A tryptophan on a β-strand marked the site studied here, flanked by an aromatic loop residue and a short, leucine-bearing helix near the C-terminus. The target was a RelE/StbE family addiction module toxin from Cruoricaptor ignavus, and the binder was a nanobody. All structures and binding outcomes came from a predictive model, and none was measured in the laboratory.

Target sequence: MAEIEIFWSEIAINQRKDIVKYWNKRNGNSNYSNRLNRLINKKLNTVKLHPKIGTLIENFDARMLHIENFGLVYQLKTNQVRILAFWDQRQDPEKLLEC

Starting nanobody: QVQLQESGGGLVQAGGSLRLSCAASGYTFSILVMGWYRQAPGKEREFVAAITIFGRPAYADSVKGRFTISRDNAKNTVYLQMNSLKPEDTAVYYCAAVGILENRKRYWGQGTQVTVSS

Computed backbone of the complex, before any changes:
Amino acid sequence: MAEIEIFWSEIAINQRKDIVKYWNKRNGNSNYSNRLNRLINKKLNTVKLHPKIGTLIENFDARMLHIENFGLVYQLKTNQVRILAFWDQRQDPEKLLEC
Amino acid sequence: QVQLQESGGGLVQAGGSLRLSCAASGYTFSILVMGWYRQAPGKEREFVAAITIFGRPAYADSVKGRFTISRDNAKNTVYLQMNSLKPEDTAVYYCAAVGILENRKRYWGQGTQVTVSS
């Protein structure tokens, strides 16, 4: 029986870590980041059961879904869901371009 | 890797309008945030407008209400509609893009001249 595996790209891992670090520092505790991690895990379990629930990204072989105000981009492979990016959608586009 | 090509620049009288286009090619999956900068002679390049892949825009204060940024993801193209143009808008306009799937690399176009005469 084939199992769908979740694979996080190096870029997506670092994006997730930066978000957790930011909120832990901002709040002085890990309450929000712990809740966010639980929401991520719950959403990924849903993706394992329904891999095509994410919205197709035009001209890009990937799908996107939301976890609160965060976007998650993933690709479907034969027995794998590959997480390509995870970012805060509220971040100012001007600031994103400065990076 | 990513190539950005601007078009739509030219000469226009004050009060007029122009629409700039910027087409992205090379790495379509790498272009998630796009925008426009401009540089007038003797001045530093300055931010004009940006838009996320979901269409959330931002504008410099000097252009709010006159300029509108939009994107067509099917064509990998971003647009800048410039209305009520002023001589102060005269500059070379550069398209910029940052890929969210890459390690924060910013790409630039070659620039297109916009000249607003009084």

Residues were numbered sequentially along each chain, not by an antibody scheme. Initially, the nanobody's CDR2 and CDR3 loops met at that tryptophan, target Trp87, while all three CDRs and the framework shared the helix spanning target Pro93 to Leu97. Every swap was made in the nanobody, and each trial was compared with the baseline, the best design up to that point.

## Trial 1: positions 29 and 101

In p.Phe29Arg + p.Leu101Ile, CDR1 lost a phenylalanine with no steady target contact, and CDR3 lost a leucine that lay against target Phe60, Leu84 and Ala85. The result was a comparable predicted binder, so the baseline stood. Ile101 kept only target Leu84, while Arg29 reached target Phe60, perhaps offsetting the loss.

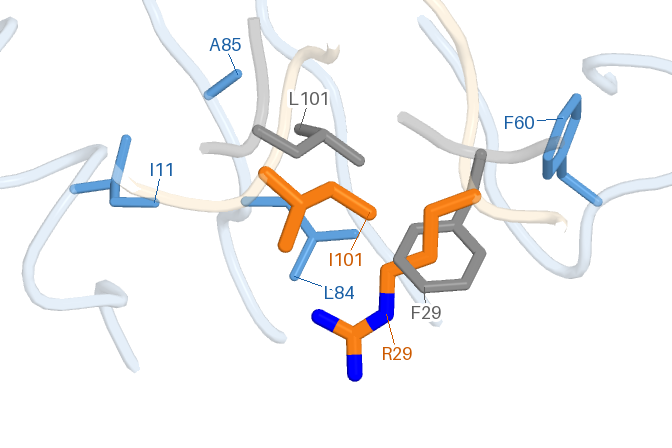
p.Phe29Arg + p.Leu101Ile near target Phe60, Leu84 and Ala85, with old side chains gray, new ones orange and target residues blue. Dashes in these pictures mark polar contacts in a single prediction; the text counts only contacts that most of the models share.

## Trial 2: positions 53 and 104

The swaps p.Ile53Val + p.Arg104Lys altered CDR2's contact with target Trp87 and a CDR3 arginine that formed a salt bridge with target Asp18 and touched Cys99. This variant was an equivalent predicted binder and was not kept. The shorter valine lost the tryptophan, and lysine made no salt bridge despite its charge, suggesting that neither contact was essential.

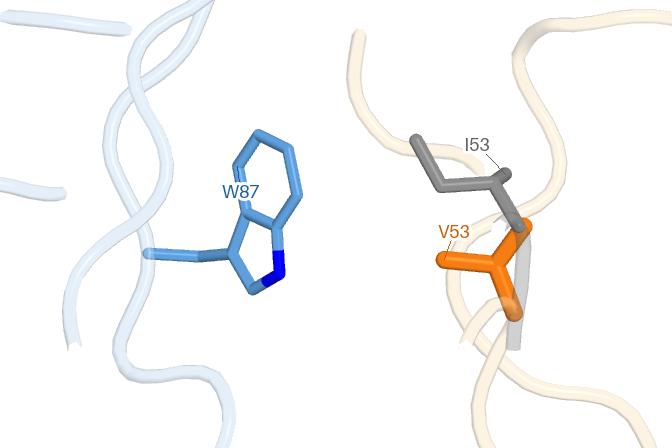
p.Ile53Val beside target Trp87.

## Trial 3: position 104

Alone, p.Arg104Thr removed both the charge and the reach of the arginine that paired with target Asp18. It gave neither a better nor a poorer predicted binder, and the baseline remained. Thr104 only grazed target Cys99. Salt bridges exposed to water often contribute little, which may explain the tolerance for both lysine and threonine.

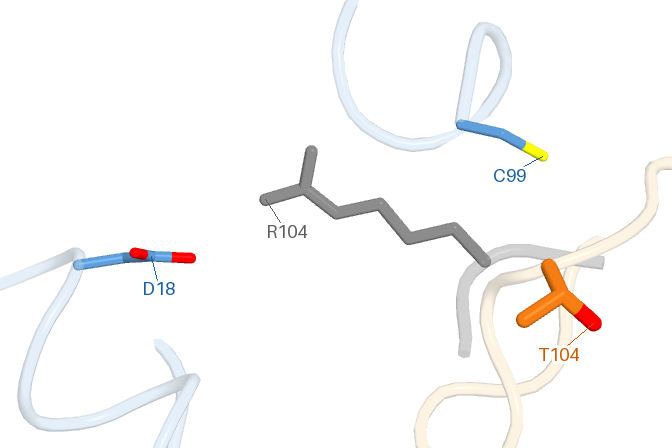
p.Arg104Thr with target Asp18 and Cys99.

## Trial 4: positions 53 and 54

Next, p.Ile53Pro + p.Phe54Gly replaced two CDR2 residues that touched target Trp87, with Phe54 also covering target Met64 and Gln89. The design was a similar predicted binder and was set aside. Neither new residue held a steady contact, so this hydrophobic loop tip apparently mattered less than its bulk suggested.

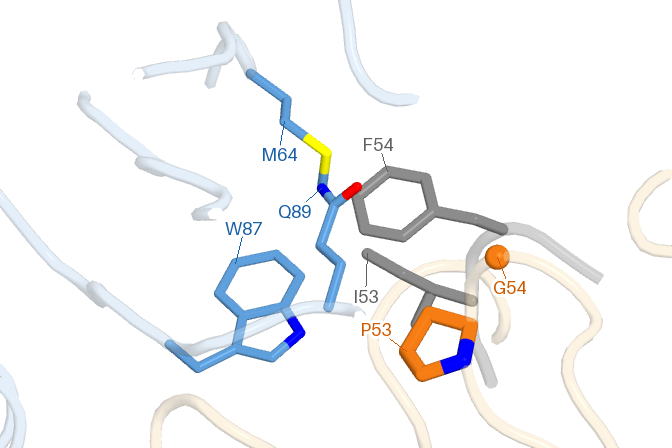
p.Ile53Pro + p.Phe54Gly near target Met64, Trp87 and Gln89.

## Trial 5: positions 100 and 104

The pair p.Ile100Phe + p.Arg104Lys changed the salt-bridging arginine and a CDR3 isoleucine that rested on target Ala85 and Trp87, its backbone hydrogen-bonded to target Gln15. An equivalent predicted binder resulted, leaving the baseline in place. Phe100 met target Val73, Leu84 and Ala85 but gave up Trp87 and the hydrogen bond, apparently an even trade. Lys104 again formed no bridge.

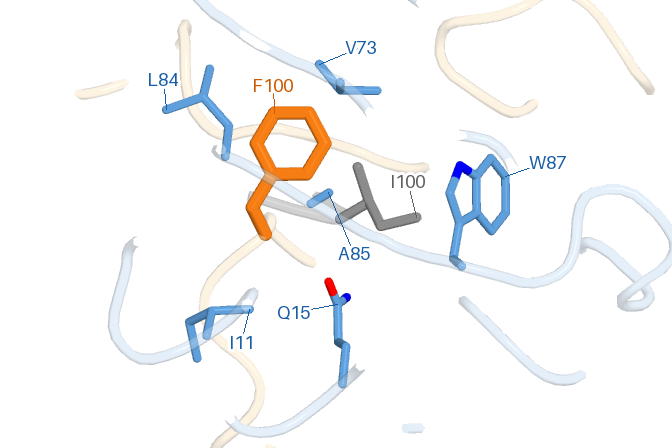
p.Ile100Phe among target Gln15, Val73, Leu84, Ala85 and Trp87.

## Trial 6: positions 53 and 106

With p.Ile53Arg + p.Arg106Leu, the isoleucine on target Trp87 changed alongside a CDR3 arginine that hydrogen-bonded to the backbone of target Leu97. This was a poorer predicted binder and was dropped. The model could not place it reliably. A charge beside the tryptophan or the loss of the hydrogen bond, which leucine's side chain cannot make, could have been responsible.

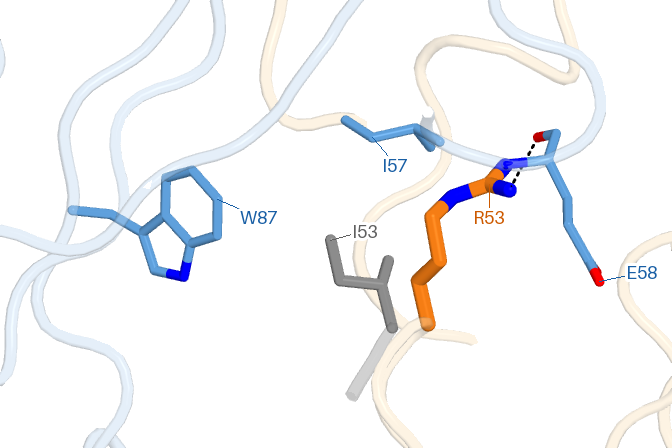
p.Ile53Arg near target Ile57, Glu58 and Trp87.

## Trial 7: position 28

The swap p.Thr28Asn replaced a CDR1 threonine that only brushed target Asn59. It yielded a comparable predicted binder and was not adopted. Asn28 hydrogen-bonded to the backbone of target Asn59 and touched Phe60, but these extra contacts brought no evident benefit.

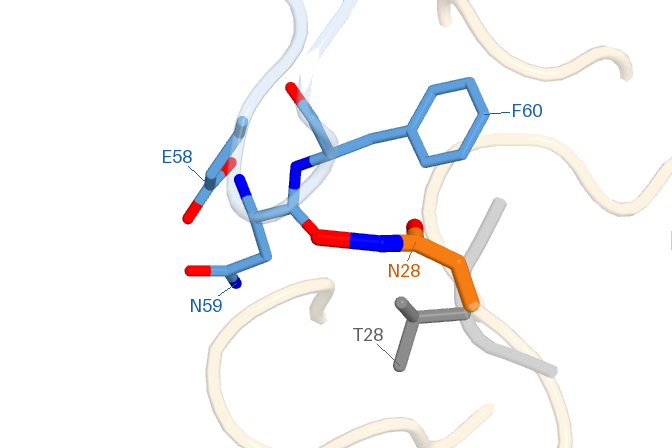
p.Thr28Asn with target Glu58, Asn59 and Phe60.

## Trial 8: position 28

In p.Thr28Pro, the same threonine at the edge of target Asn59 became proline. This was a better predicted binder and became the baseline. Pro28 lay against target Phe60, while nanobody Val33 gained target Trp87 and nanobody Tyr37 gained target Leu97. Asparagine had also reached Phe60, so the advantage probably came from proline's ring, which restrains the backbone and suits an aromatic face.

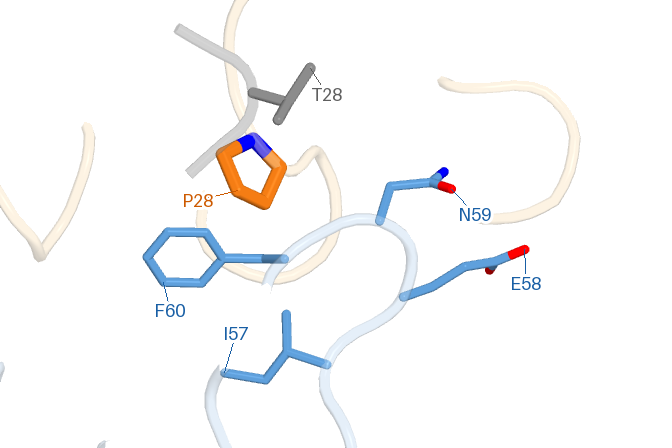
p.Thr28Pro beside target Asn59 and Phe60.

## Trial 9: positions 34 and 105

The swaps p.Met34Val + p.Lys105Gln affected CDR1 and CDR3 residues that scarcely met target Leu97 and Cys99, respectively. They produced a similar predicted binder and were not carried forward. Both replacements stayed equally marginal, which probably explained the indifference.

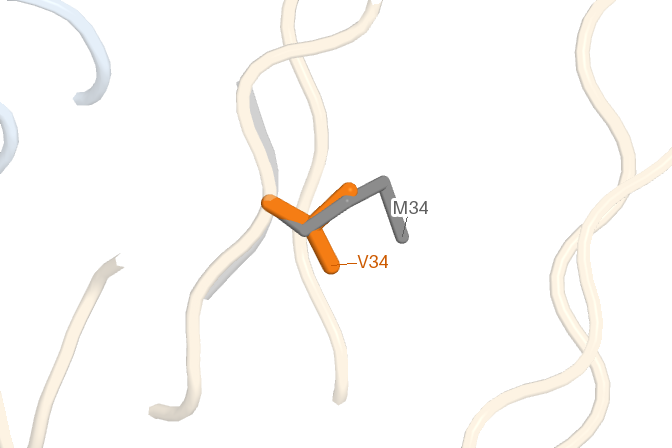
p.Met34Val, with no target residue close enough to be drawn.

## Trial 10: positions 28 and 105

In p.Pro28Ser + p.Lys105Gly, the proline on target Phe60 and the lysine skimming target Cys99 were replaced. A far poorer predicted binder emerged and was discarded. Ser28 still touched target Phe60, Gly105 had no steady partner, and nanobody Tyr37 lost target Leu97. These modest changes hardly explained the decline; greater flexibility in either loop may have contributed.

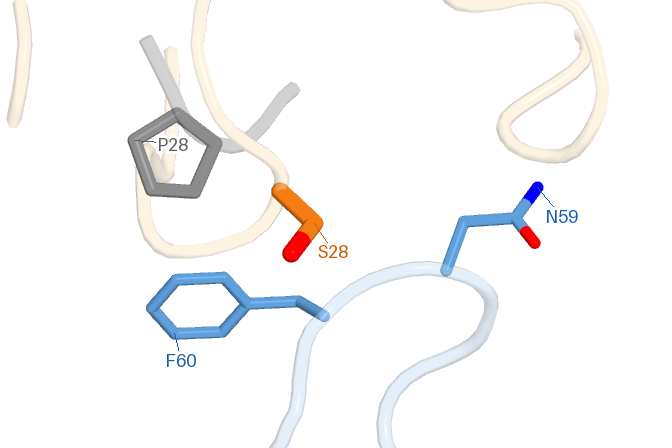
p.Pro28Ser near target Asn59 and Phe60, with the old binder laid onto the new pose.

## Trial 11: position 98

The swap p.Val98Ile added one carbon to a CDR3 residue resting on target Leu97. It made a poorer predicted binder, so valine stayed. Ile98 kept that contact and nanobody Arg106 gained contacts nearby, but nanobody Val33 lost target Leu96 and nanobody Ala50 lost target Leu97. The larger side chain probably nudged the helix out of a snug seat.

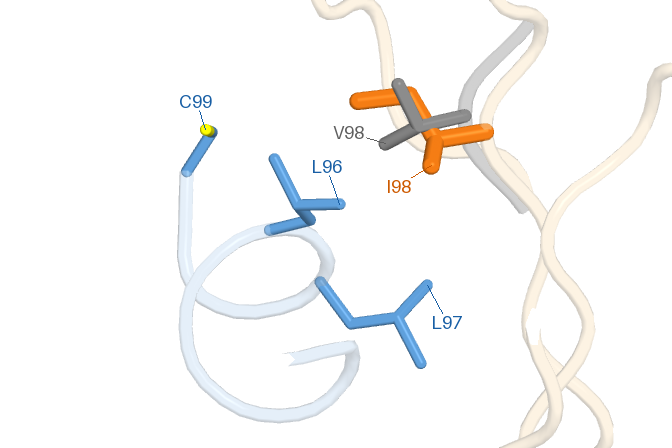
p.Val98Ile with target Leu96, Leu97 and Cys99.

## Trial 12: positions 31 and 35

Two CDR1 residues changed in p.Ile31Arg + p.Gly35Thr: an isoleucine against target Phe60 and a glycine just within reach of target Leu97. The variant was a much poorer predicted binder and was abandoned. No trustworthy arrangement of the complex was found. Arginine may have put charge into a hydrophobic patch, or threonine may have crowded the helix.

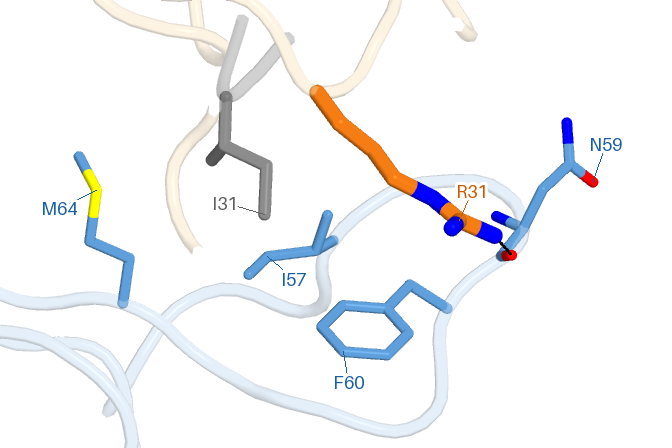
p.Ile31Arg near target Ile57, Phe60 and Met64.

## Trial 13: positions 50 and 51

In CDR2, p.Ala50Ser + p.Ile51Leu replaced an alanine nestled against target Pro93 and Leu97 and an isoleucine that grazed Pro93. This was a far poorer predicted binder, and the baseline held. Ser50 retained only faint contact with its two partners, and Leu51 had no steady one. A hydroxyl may have suited this nonpolar surface badly, though leucine could also have disturbed the supporting strand.

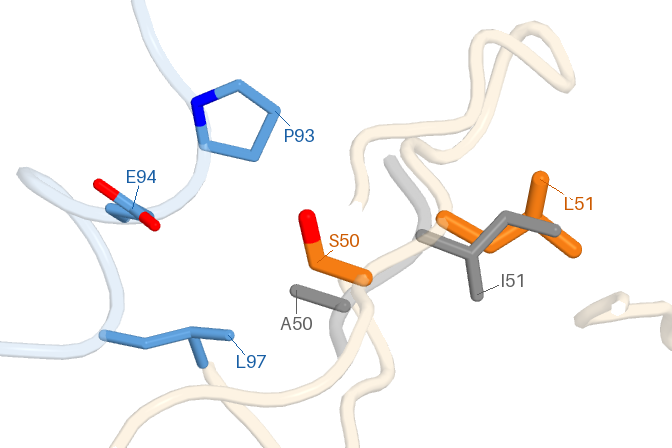
p.Ala50Ser + p.Ile51Leu beside target Pro93, Glu94 and Leu97.

## Trial 14: positions 31 and 103

The pair p.Ile31Leu + p.Asn103Asp changed the isoleucine on target Phe60 and a CDR3 asparagine that scarcely reached target Ile11. Together they gave a better predicted binder, and both entered the baseline. Leu31 touched target Ile57 as well as Phe60, while Asp103 remained peripheral. Leucine's different branching plausibly fitted this patch more closely, but neither swap was tested alone.

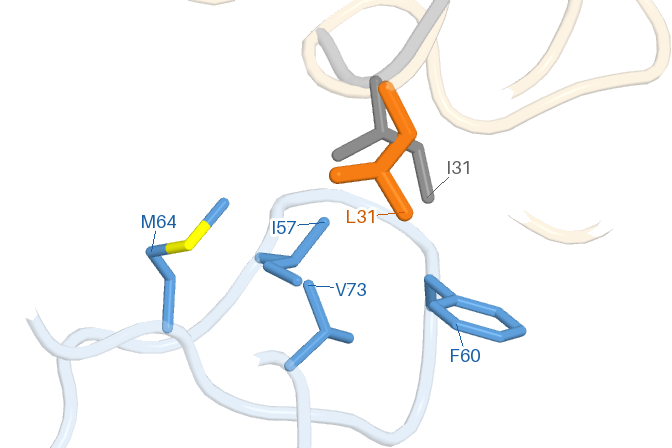
p.Ile31Leu among target Ile57, Phe60, Met64 and Val73.

## Trial 15: positions 30 and 31

With p.Ser30Trp + p.Leu31Phe, aromatic rings replaced a CDR1 serine that brushed target Ile57 and the leucine on target Ile57 and Phe60. The outcome was a poorer predicted binder, which was not retained. Trp30 met target Ile57 and Met64, and Phe31 added target Val73, but nanobody Ile100 lost target Ala85. The two rings may have overfilled the patch despite touching more of it.

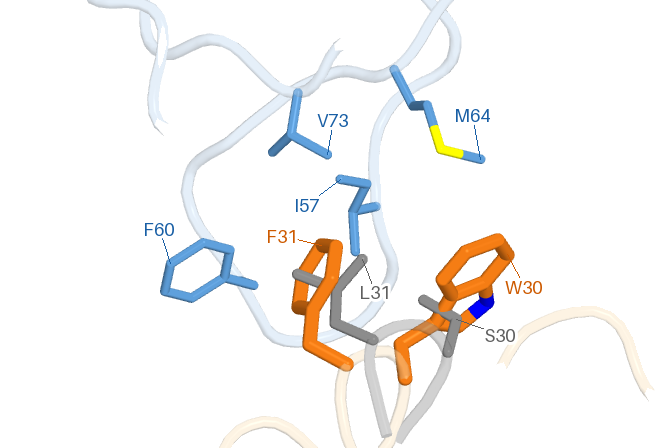
p.Ser30Trp + p.Leu31Phe near target Ile57, Phe60, Met64 and Val73.

## Trial 16: positions 54 and 56

The CDR2 swaps p.Phe54Pro + p.Arg56Trp replaced a phenylalanine then spanning target Met64, His66, Gly71, Trp87 and Gln89, and an arginine that lay along target Arg90 and hydrogen-bonded to its backbone. The design was a better predicted binder and became the baseline. Pro54 touched only target Gln89, Trp56 lay against target Gln89 and Arg90, and nanobody Ile100 lost target Ala85. Proline may have stiffened the loop, while tryptophan offered target Arg90 an aromatic face instead of a like charge. Their contributions were not separated.

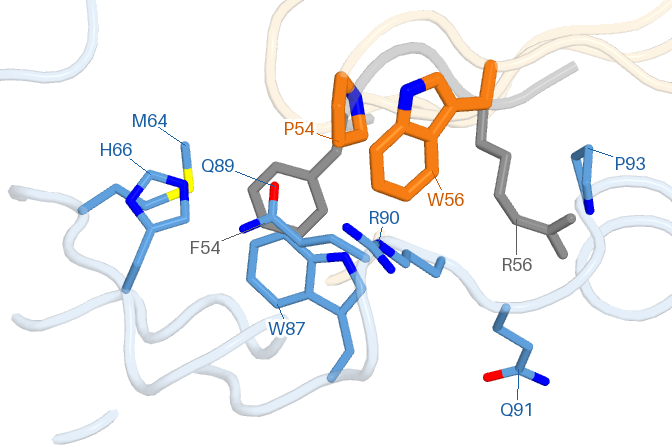
p.Phe54Pro + p.Arg56Trp near target Met64, Trp87, Gln89 and Arg90.

## What the predictions favored

The best design carried p.Thr28Pro + p.Ile31Leu + p.Phe54Pro + p.Arg56Trp + p.Asn103Asp. It was a far better predicted binder than the start, with a confidently modelled interface.

Final nanobody: QVQLQESGGGLVQAGGSLRLSCAASGYPFSLLVMGWYRQAPGKEREFVAAITIPGWPAYADSVKGRFTISRDNAKNTVYLQMNSLKPEDTAVYYCAAVGILEDRKRYWGQGTQVTVSS

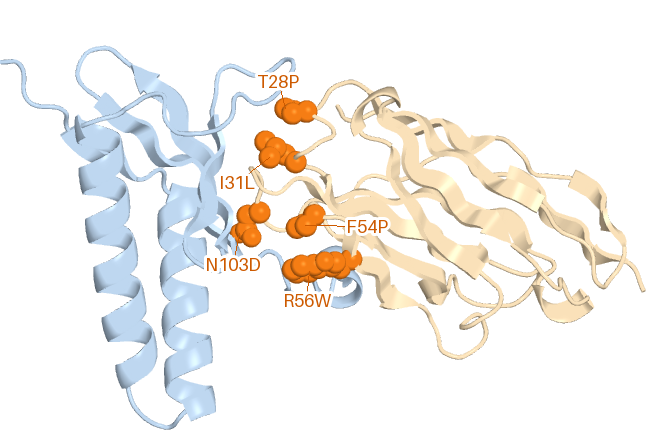
The final complex, with the target pale blue, the binder pale orange and side chains that differ from the start as orange spheres.

Around target Ile57 and Phe60, the predictions favored proline at nanobody position 28 and a medium-sized aliphatic residue at 31. The target helix bearing Pro93, Leu96 and Leu97 preferred compact, nonpolar partners, namely nanobody Val33, Ala50 and Val98. Nanobody Tyr37 and Phe47 also touched this helix, and Arg106 hydrogen-bonded to its backbone.

Hydrophobic nanobody residues at 53, 100 and 101 covered target Trp87 and Leu84, with some latitude in shape. Beside target Gln89 and Arg90, the predictions favored nanobody Pro54 and Trp56 together. The nanobody's large ring at 54 and salt bridge at 104 appeared dispensable.

The clearest thing to avoid was extra bulk at nanobody position 98. Paired swaps also cautioned, less certainly, against arginine at 31 or 53, aromatics at both 30 and 31, polar residues at 35 or 50, and looser CDR1 and CDR3 backbones. Overall, the predictions favored close fit and restrained loops over simply adding contacts.